The target is ubiquitin-like protein 5 from Artiodactyla, the even-toed ungulates. Its binding site centers on a helix and the neighboring loops, where a small nonpolar patch is bordered by charged side chains.

Target sequence: MIEVVCNDCLGKKARVKCNTDDTIRDLKKLIAAQTSTRWNKIVLKKWYTVFKDHVFLGDYEIHDGMNLELYYQ

The binder, a nanobody, starts as: QVQLVESGGGSVQPGGSLRLSCVVSGYTDSIDFTGWFRQVPGKGLEWVSGIFTYSGSTYYADSVKGRFTISQDNAKNTVYLQMNSLKPEDTAMYYCAADDDDEEVEEPFAYWGKGTQVTVSS

Modelled complex:
């Protein structure tokens, strides 16, 4: 169980508990549940990497306390 | 095609316990995330807990963590929410909701039950 911090362009933060065995799509669903949004409207990024839905969090080396950039499409 | 039916709501004193059930029926092969939401009249919908069907991974809102436990019985197509140490603040209509990977859905979750009332009175 890790916690990631998802920051949108307005400075709003969502702190989301997840597991490294979750996929990016799973994380998008957790974010969507907590923010009342639809998961497929969410784009997650870090620097030049746009995180792809089918990849596990652990494969991107996402760790506890990591800040992710949250965009809505 | 997919139907969700909640049960187990009722009235209880603070510190008490209830177990909610959500029976999922119909064509359920695409359902991968099932959760509980709650709503107090005049306020927005609050996510409570969720479970991923394939991994069994469970997640909780901070307000209920350590007090509520979500679980599933796949043989019965049922998701449970065990609610312990109930507080007056937990009083709400509780909704079961389920989701799939359909990108055409605009709502936060694709399927919703009608809700079951939980009342914690001091």
């Amino acid at each position: 169980m890790i916690e990631v911090v998802c920051n949108d362009c307005l400075g709003k933060k969502a702190r989301v508990k997840c597991n490294t065995d979750d996929t990016i799509r799973d994380l998008k669903k957790l974010i969507a549940a907590q923010t009342s949004t639809r998961w497929n409207k969410i784009v997650l990024k870090k620097w030049y990497t746009v995180f792809k839905d089918h990849v596990f969090l652990g494969d991107y080396e996402i760790h506890d306390g990591m800040n992710l950039e949250l965009y809505y499409q | 095609q997919v139907q969700l039916v909640e049960s187990g709501g009722g009235s209880v004193q603070p510190g008490g316990s209830l177990r909610l059930s959500c029976v999922v029926s119909g064509y359920t092969d695409s359902i991968d995330f099932t959760g509980w939401f709650r709503q107090v009249p005049g306020k927005g919908l609050e996510w409570v807990s969720g479970i991923f069907t394939y991994s069994g991974s469970t997640y909780y809102a901070d307000s209920v963590k350590g007090r509520f436990t979500i679980s599933q019985d796949n043989a019965k197509n049922t998701v449970y929410l065990q609610m312990n140490s109930l507080k007056p603040e937990d009083t709400a209509m509780y909704y079961c909701a389920a989701d799939d990977d359909d990108e055409e859905v605009e709502e936060p979750f694709a399927y919703w039950g009608k809700g079951t009332q939980v009342t914690v009175s001091s």

Numbering is sequential along each chain, not by an antibody scheme. Every structure and outcome here is a computed prediction, not a laboratory measurement.

Initially, the nanobody's Phe33 (CDR1) and Phe52 (CDR2) cover target Lys29 and Leu30. Its Tyr59 (CDR2) lies against target Met1, Lys17, Cys18 and Leu30 and hydrogen-bonds to Asn19 and Asp22. Its acidic CDR3 faces target Arg25, Lys29 and Arg38. Each design modifies the running best, and only improvements carry forward.

The first design changes phenylalanine 52 to arginine and aspartate 99 to tyrosine, for a large loss in predicted affinity. No reliable pose emerges. Plausibly, arginine is unwelcome beside target Lys29, while tyrosine cannot replace CDR3's salt bridge from position 99 to target Arg38.

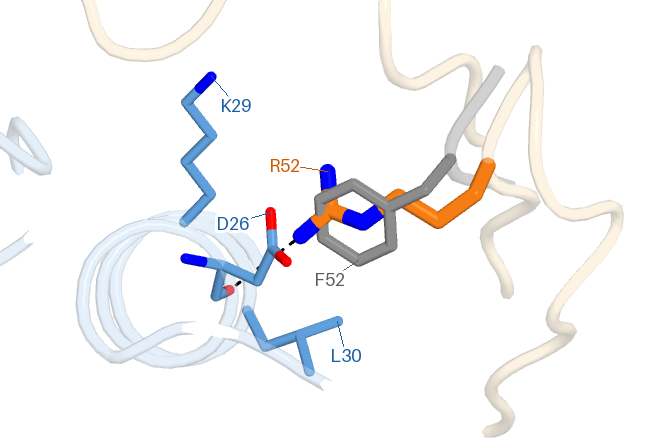
Phenylalanine 52 to arginine, with the old side chain gray, the new one orange, and target Asp26, Lys29 and Leu30 blue. The close-ups each come from a single predicted structure, whose polar contacts are dashed; the description keeps to bonds found in a majority of the models.

With phenylalanine 52 to leucine and aspartate 100 to threonine, the modelled grip is about as tight as before. The smaller leucine keeps target Asp26 but misses Lys29 and Leu30. Threonine exchanges a salt bridge to target Arg38 and a backbone hydrogen bond to Lys29 for backbone bonds to Arg38 and Trp39. The effects may cancel, and the starting design stays.

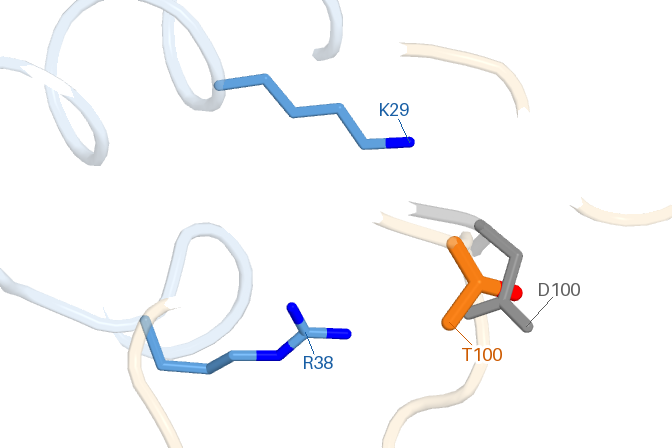
Aspartate 100 to threonine, beside target Lys29 and Arg38.

Modelling phenylalanine 52 to tyrosine with proline 108 to threonine suggests poorer binding. Tyrosine hydrogen-bonds to the backbone of target Asp26 but leaves Lys29, while threonine preserves proline's contacts in CDR3. Either the lost packing or a more flexible loop could be responsible.

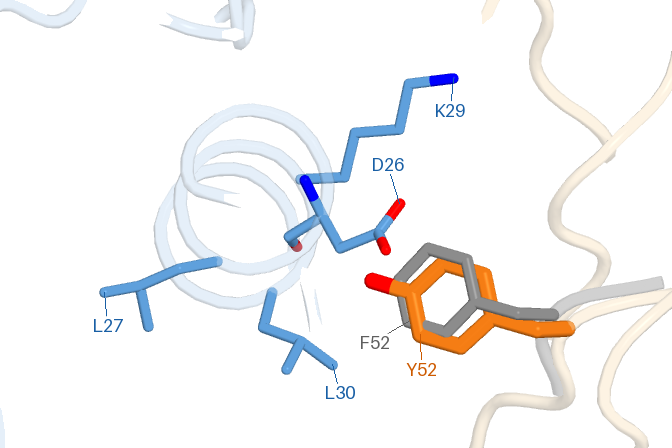
Phenylalanine 52 to tyrosine, near target Asp26, Lys29 and Leu30.

Computationally, a binder carrying aspartate 99 to glutamine and valine 105 to glutamate binds less well than the running best. Neutral glutamine rests on target Lys29 instead of pairing with Arg38, and glutamate leaves that arginine for a backbone bond to target Asn40. Nanobody Phe33, Asp100 and Pro108 also lose contacts, suggesting a wider disturbance.

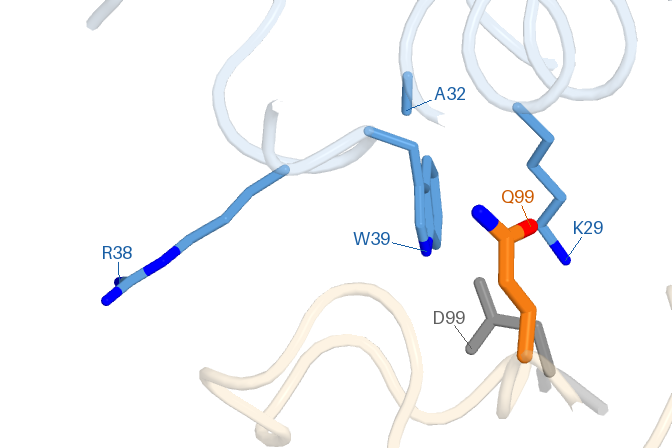
Aspartate 99 to glutamine, with target Lys29, Arg38 and Trp39.

After aspartate 32 to glutamine and phenylalanine 52 to histidine, predicted engagement wanes. The pose is uncertain, but glutamine cannot keep CDR1's salt bridge to target Lys29, and the more polar histidine may cover target Leu30 poorly.

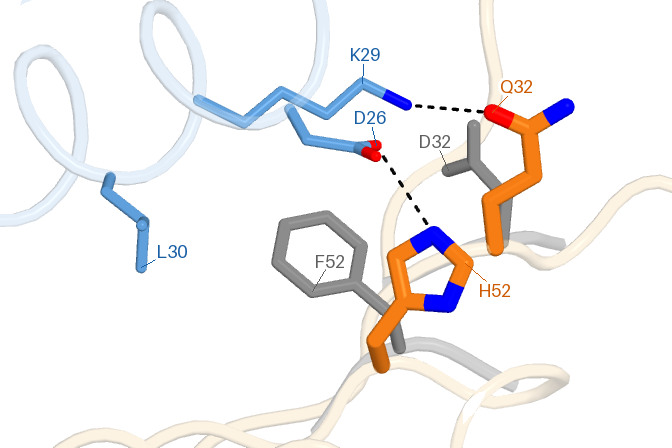
Aspartate 32 to glutamine and phenylalanine 52 to histidine, by target Asp26, Lys29 and Leu30.

Calculations indicate that tyrosine 54 to arginine with aspartate 100 to threonine favors complex formation. Threonine again gives up the salt bridge and makes backbone bonds to target Arg38 and Trp39. Position 54, in CDR2, has no stable contact before or after, so the contacts do not clearly explain the gain. Both changes carry forward.

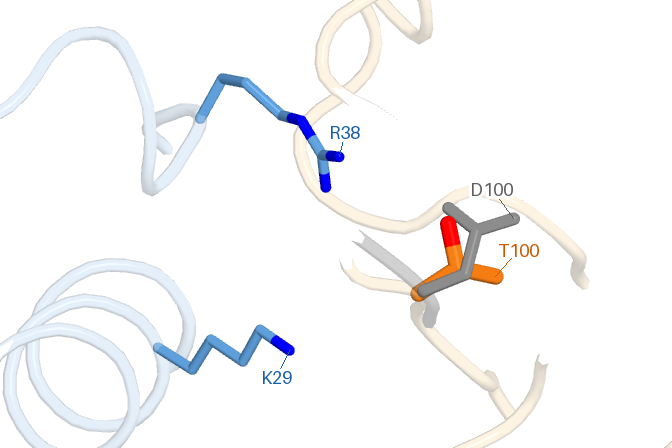
Aspartate 100 to threonine, facing target Lys29 and Arg38.

Tyrosine 59 to glutamate with threonine 100 to arginine brings a large predicted loss, and no dependable pose. Charge offers a likely reason: glutamate replaces a well-packed ring near target Asp22, and arginine arrives near target Arg38.

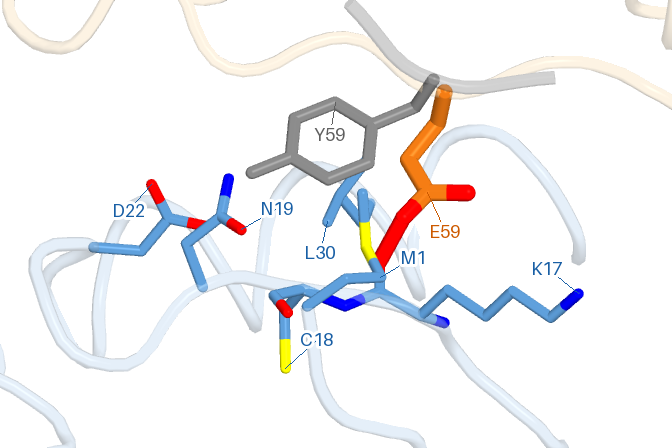
Tyrosine 59 to glutamate, among target Met1, Asn19, Asp22 and Leu30.

With phenylalanine 52 to aspartate and glutamate 103 to tryptophan, the computed grip is far looser, and the placement is unresolved. Aspartate would face target Asp26, inviting repulsion. Bulky tryptophan may also unsettle CDR3 where glutamate meets target Trp39 and Asn40.

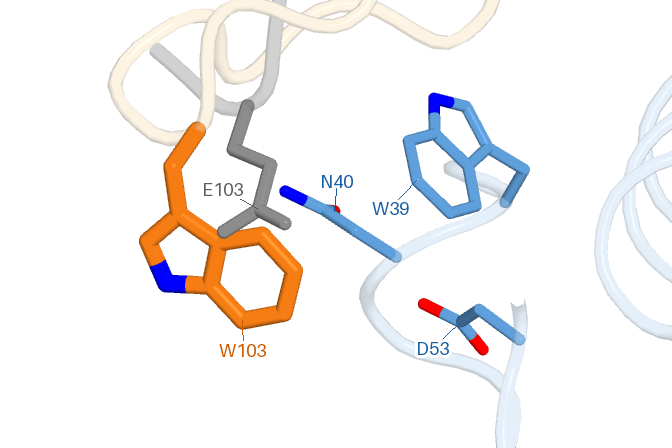
Glutamate 103 to tryptophan, near target Trp39, Asn40 and Asp53.

Modelling tyrosine 59 to arginine with aspartate 101 to tyrosine suggests much poorer binding. No trustworthy structure results, perhaps because the design surrenders both the ring at 59 and the aspartate's salt bridges to target Arg25 and Lys29.

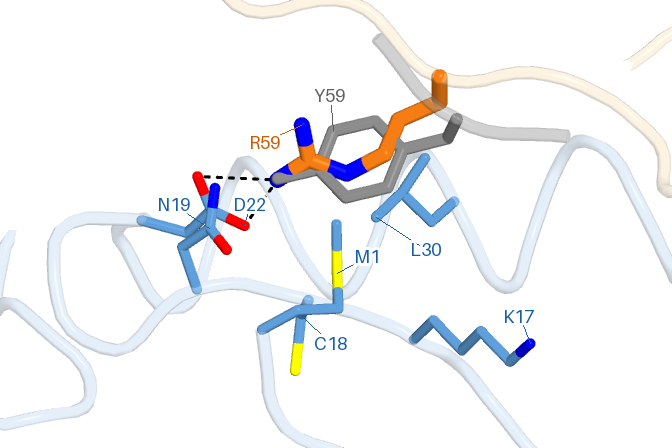
Tyrosine 59 to arginine, among target Met1, Lys17, Asp22 and Leu30.

A binder carrying serine 57 to asparagine and tyrosine 59 to methionine is computed to bind far less well than the running best. In CDR2, asparagine turns a glancing contact into hydrogen bonds with target Asp21 and Asp22. Methionine keeps some packing but loses target Lys17 and the bonds to Asn19 and Asp22, suggesting that nonpolar bulk alone is insufficient.

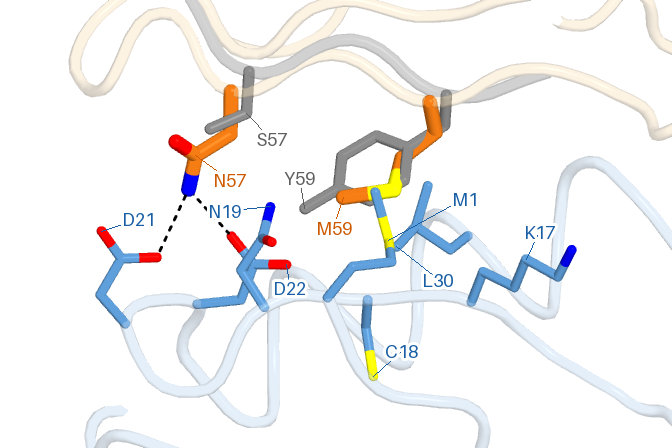
Serine 57 to asparagine and tyrosine 59 to methionine, by target Asn19, Asp21, Asp22 and Leu30.

After tyrosine 59 to arginine and aspartate 102 to asparagine, predicted engagement falls sharply. Asparagine retains CDR3's backbone bond to target Arg38. Arginine pairs with target Asp22, bonds to the Lys17 backbone and touches Leu30, but abandons Met1, Cys18 and Asn19. A salt bridge apparently cannot repay the ring's broad fit.

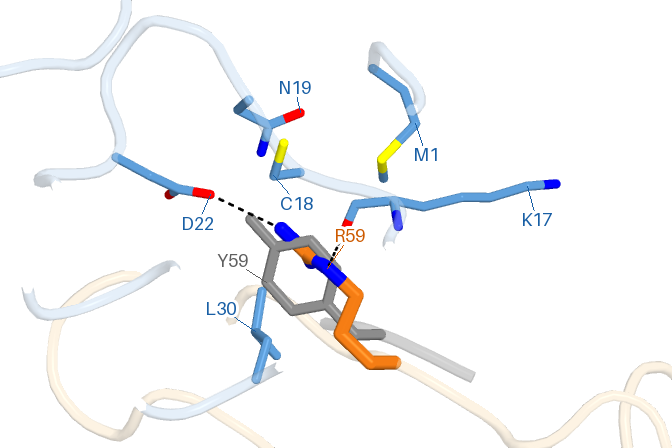
Tyrosine 59 to arginine, with target Lys17, Cys18, Asp22 and Leu30.

Calculations indicate that aspartate 32 to serine with threonine 58 to proline promotes binding. Serine holds target Lys29 by a hydrogen bond in place of a salt bridge. Proline loses a faint contact with target Met1 but may stiffen CDR2 beside nanobody Tyr59. Neither change is isolated, and both join the running best.

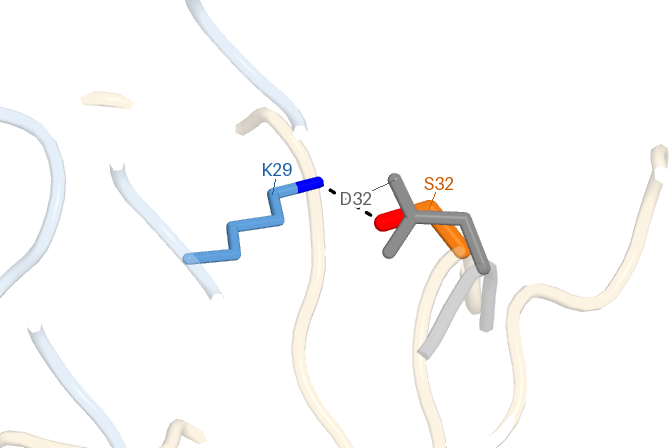
Aspartate 32 to serine, beside target Lys29.

Phenylalanine 33 to valine with phenylalanine 52 to tyrosine gives a steep drop in predicted affinity, without a settled pose. Both original rings cover target Lys29 and Leu30, so shrinking one and adding a hydroxyl to the other probably spoils their shared packing.

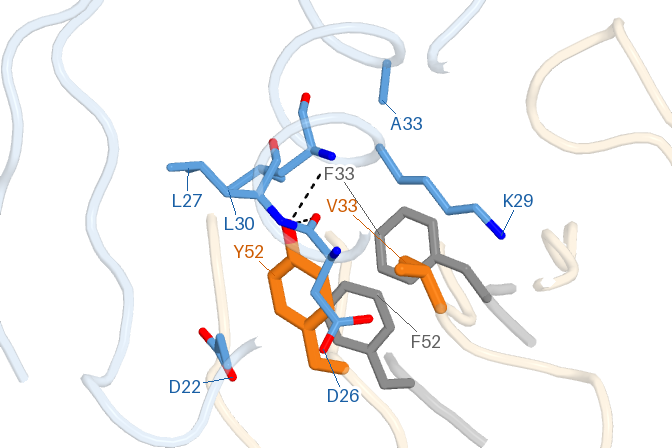
Phenylalanine 33 to valine and phenylalanine 52 to tyrosine, near target Asp26, Lys29 and Leu30.

With serine 57 to asparagine and valine 105 to aspartate, the modelled grip tightens. Asparagine rests against target Asn19 and bonds to Asp21 and Asp22, this time with nanobody Tyr59 intact. Aspartate loses valine's packing on target Arg38 but keeps the backbone bond, and its charge may suit that basic neighborhood. Nanobody Arg54 now forms a salt bridge with target Asp26 and bonds to the Asp21 backbone. Both changes are kept.

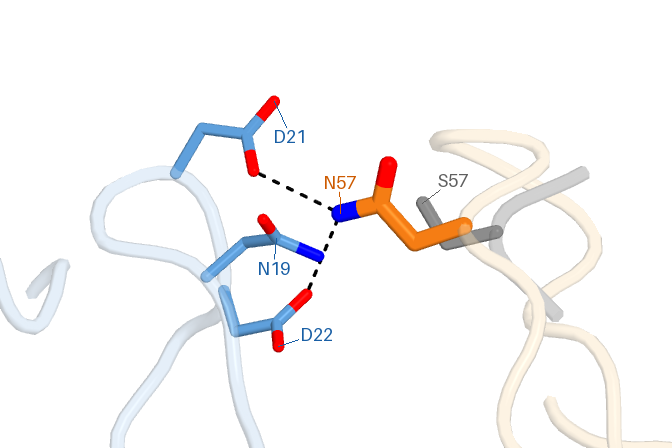
Serine 57 to asparagine, with target Asn19, Asp21 and Asp22.

Modelling phenylalanine 33 to leucine with tyrosine 59 to aspartate suggests far weaker binding and yields no convincing pose. Rings that cover target Leu30 are removed, and the new aspartate may repel target Asp22.

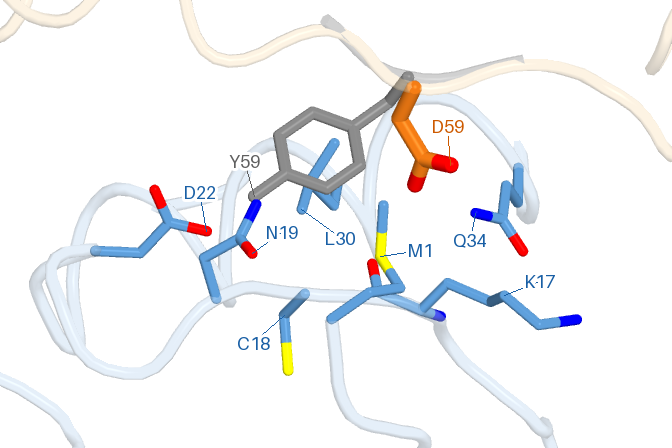
Tyrosine 59 to aspartate, laid onto the earlier design's pose, by target Asn19, Asp22 and Leu30.

Computationally, a binder carrying threonine 100 to leucine and aspartate 101 to arginine binds much worse than the running best. Neither new residue holds the target steadily. Reversing the charge beside target Arg25 and Lys29 probably displaces CDR3, whose Asp99 switches from target Arg38 to Lys29.

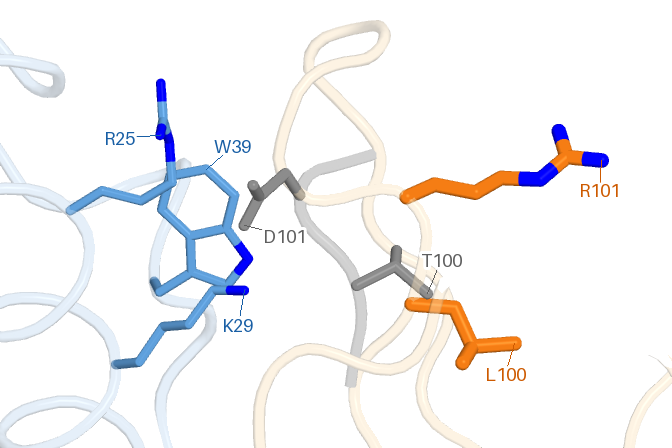
Threonine 100 to leucine and aspartate 101 to arginine, near target Arg25, Lys29 and Trp39.

After aspartate 101 to glutamine and glutamate 103 to tyrosine, predicted engagement weakens. Glutamine forfeits the salt bridges to target Arg25 and Lys29. Tyrosine stays on target Trp39 and removes a like charge near Asp53, but loses the backbone bond to Asn40. Any relief of repulsion seems outweighed.

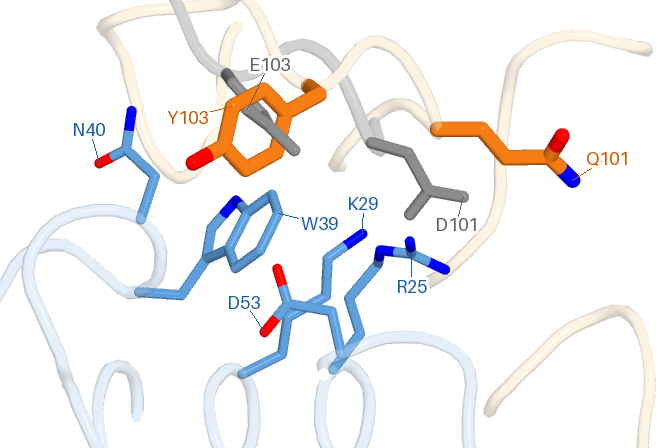
Aspartate 101 to glutamine and glutamate 103 to tyrosine, by target Arg25, Lys29, Trp39 and Asn40.

Calculations indicate that serine 55 to isoleucine with tyrosine 59 to arginine strongly disfavors complex formation. The binder cannot be placed reliably. Isoleucine adds nonpolar bulk where CDR2 grazes target Asp22, though the missing tyrosine is again the likelier cause.

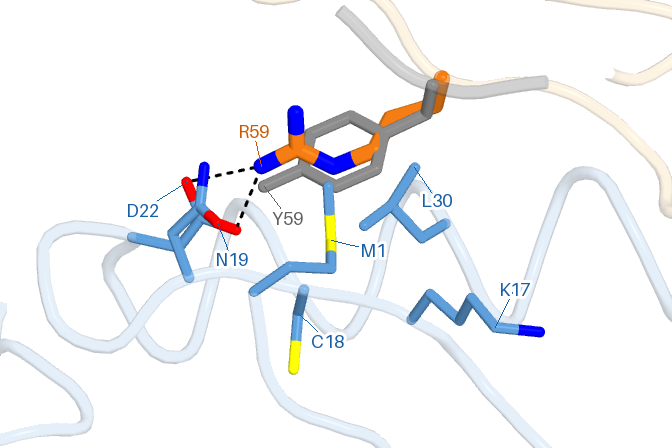
Tyrosine 59 to arginine, beside target Met1, Asn19, Asp22 and Leu30.

The overall best design carries Ser32, Arg54, Asn57, Pro58, Thr100 and Asp105. Its interface is modelled with confidence, and it is predicted to bind far better than the starting nanobody.

Final sequence: QVQLVESGGGSVQPGGSLRLSCVVSGYTDSISFTGWFRQVPGKGLEWVSGIFTRSGNPYYADSVKGRFTISQDNAKNTVYLQMNSLKPEDTAMYYCAADTDDEEDEEPFAYWGKGTQVTVSS

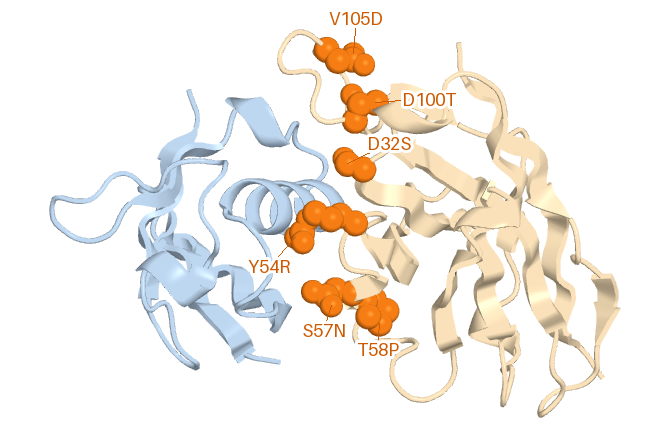
The final complex, with the target pale blue, the binder pale orange and side chains that differ from the start as orange spheres.

Because changes come in pairs, the lessons for single positions are inferences. The predictions favor an aromatic core on the binder: Phe33 and Phe52 over target Lys29 and Leu30, and Tyr59 supplying both packing and hydrogen bonds. Every design replacing Tyr59 fares far worse. At position 52, leucine appears tolerable, while designs with polar or charged replacements lose ground.

Around that core, the predictions favor Arg54 and Asn57 facing the target's acidic Asp21, Asp22 and Asp26, with a small hydrogen-bonding residue at binder position 32 and proline at 58. In CDR3 they favor Asp99 and Asp101 paired with the target's Arg38, Arg25 and Lys29, while binder Thr100, Glu103 and Asp105 maintain backbone bonds. They argue against putting positive charge at 100 or 101, neutralizing 99 or 101, or trading the core's aromatic packing for an extra polar contact.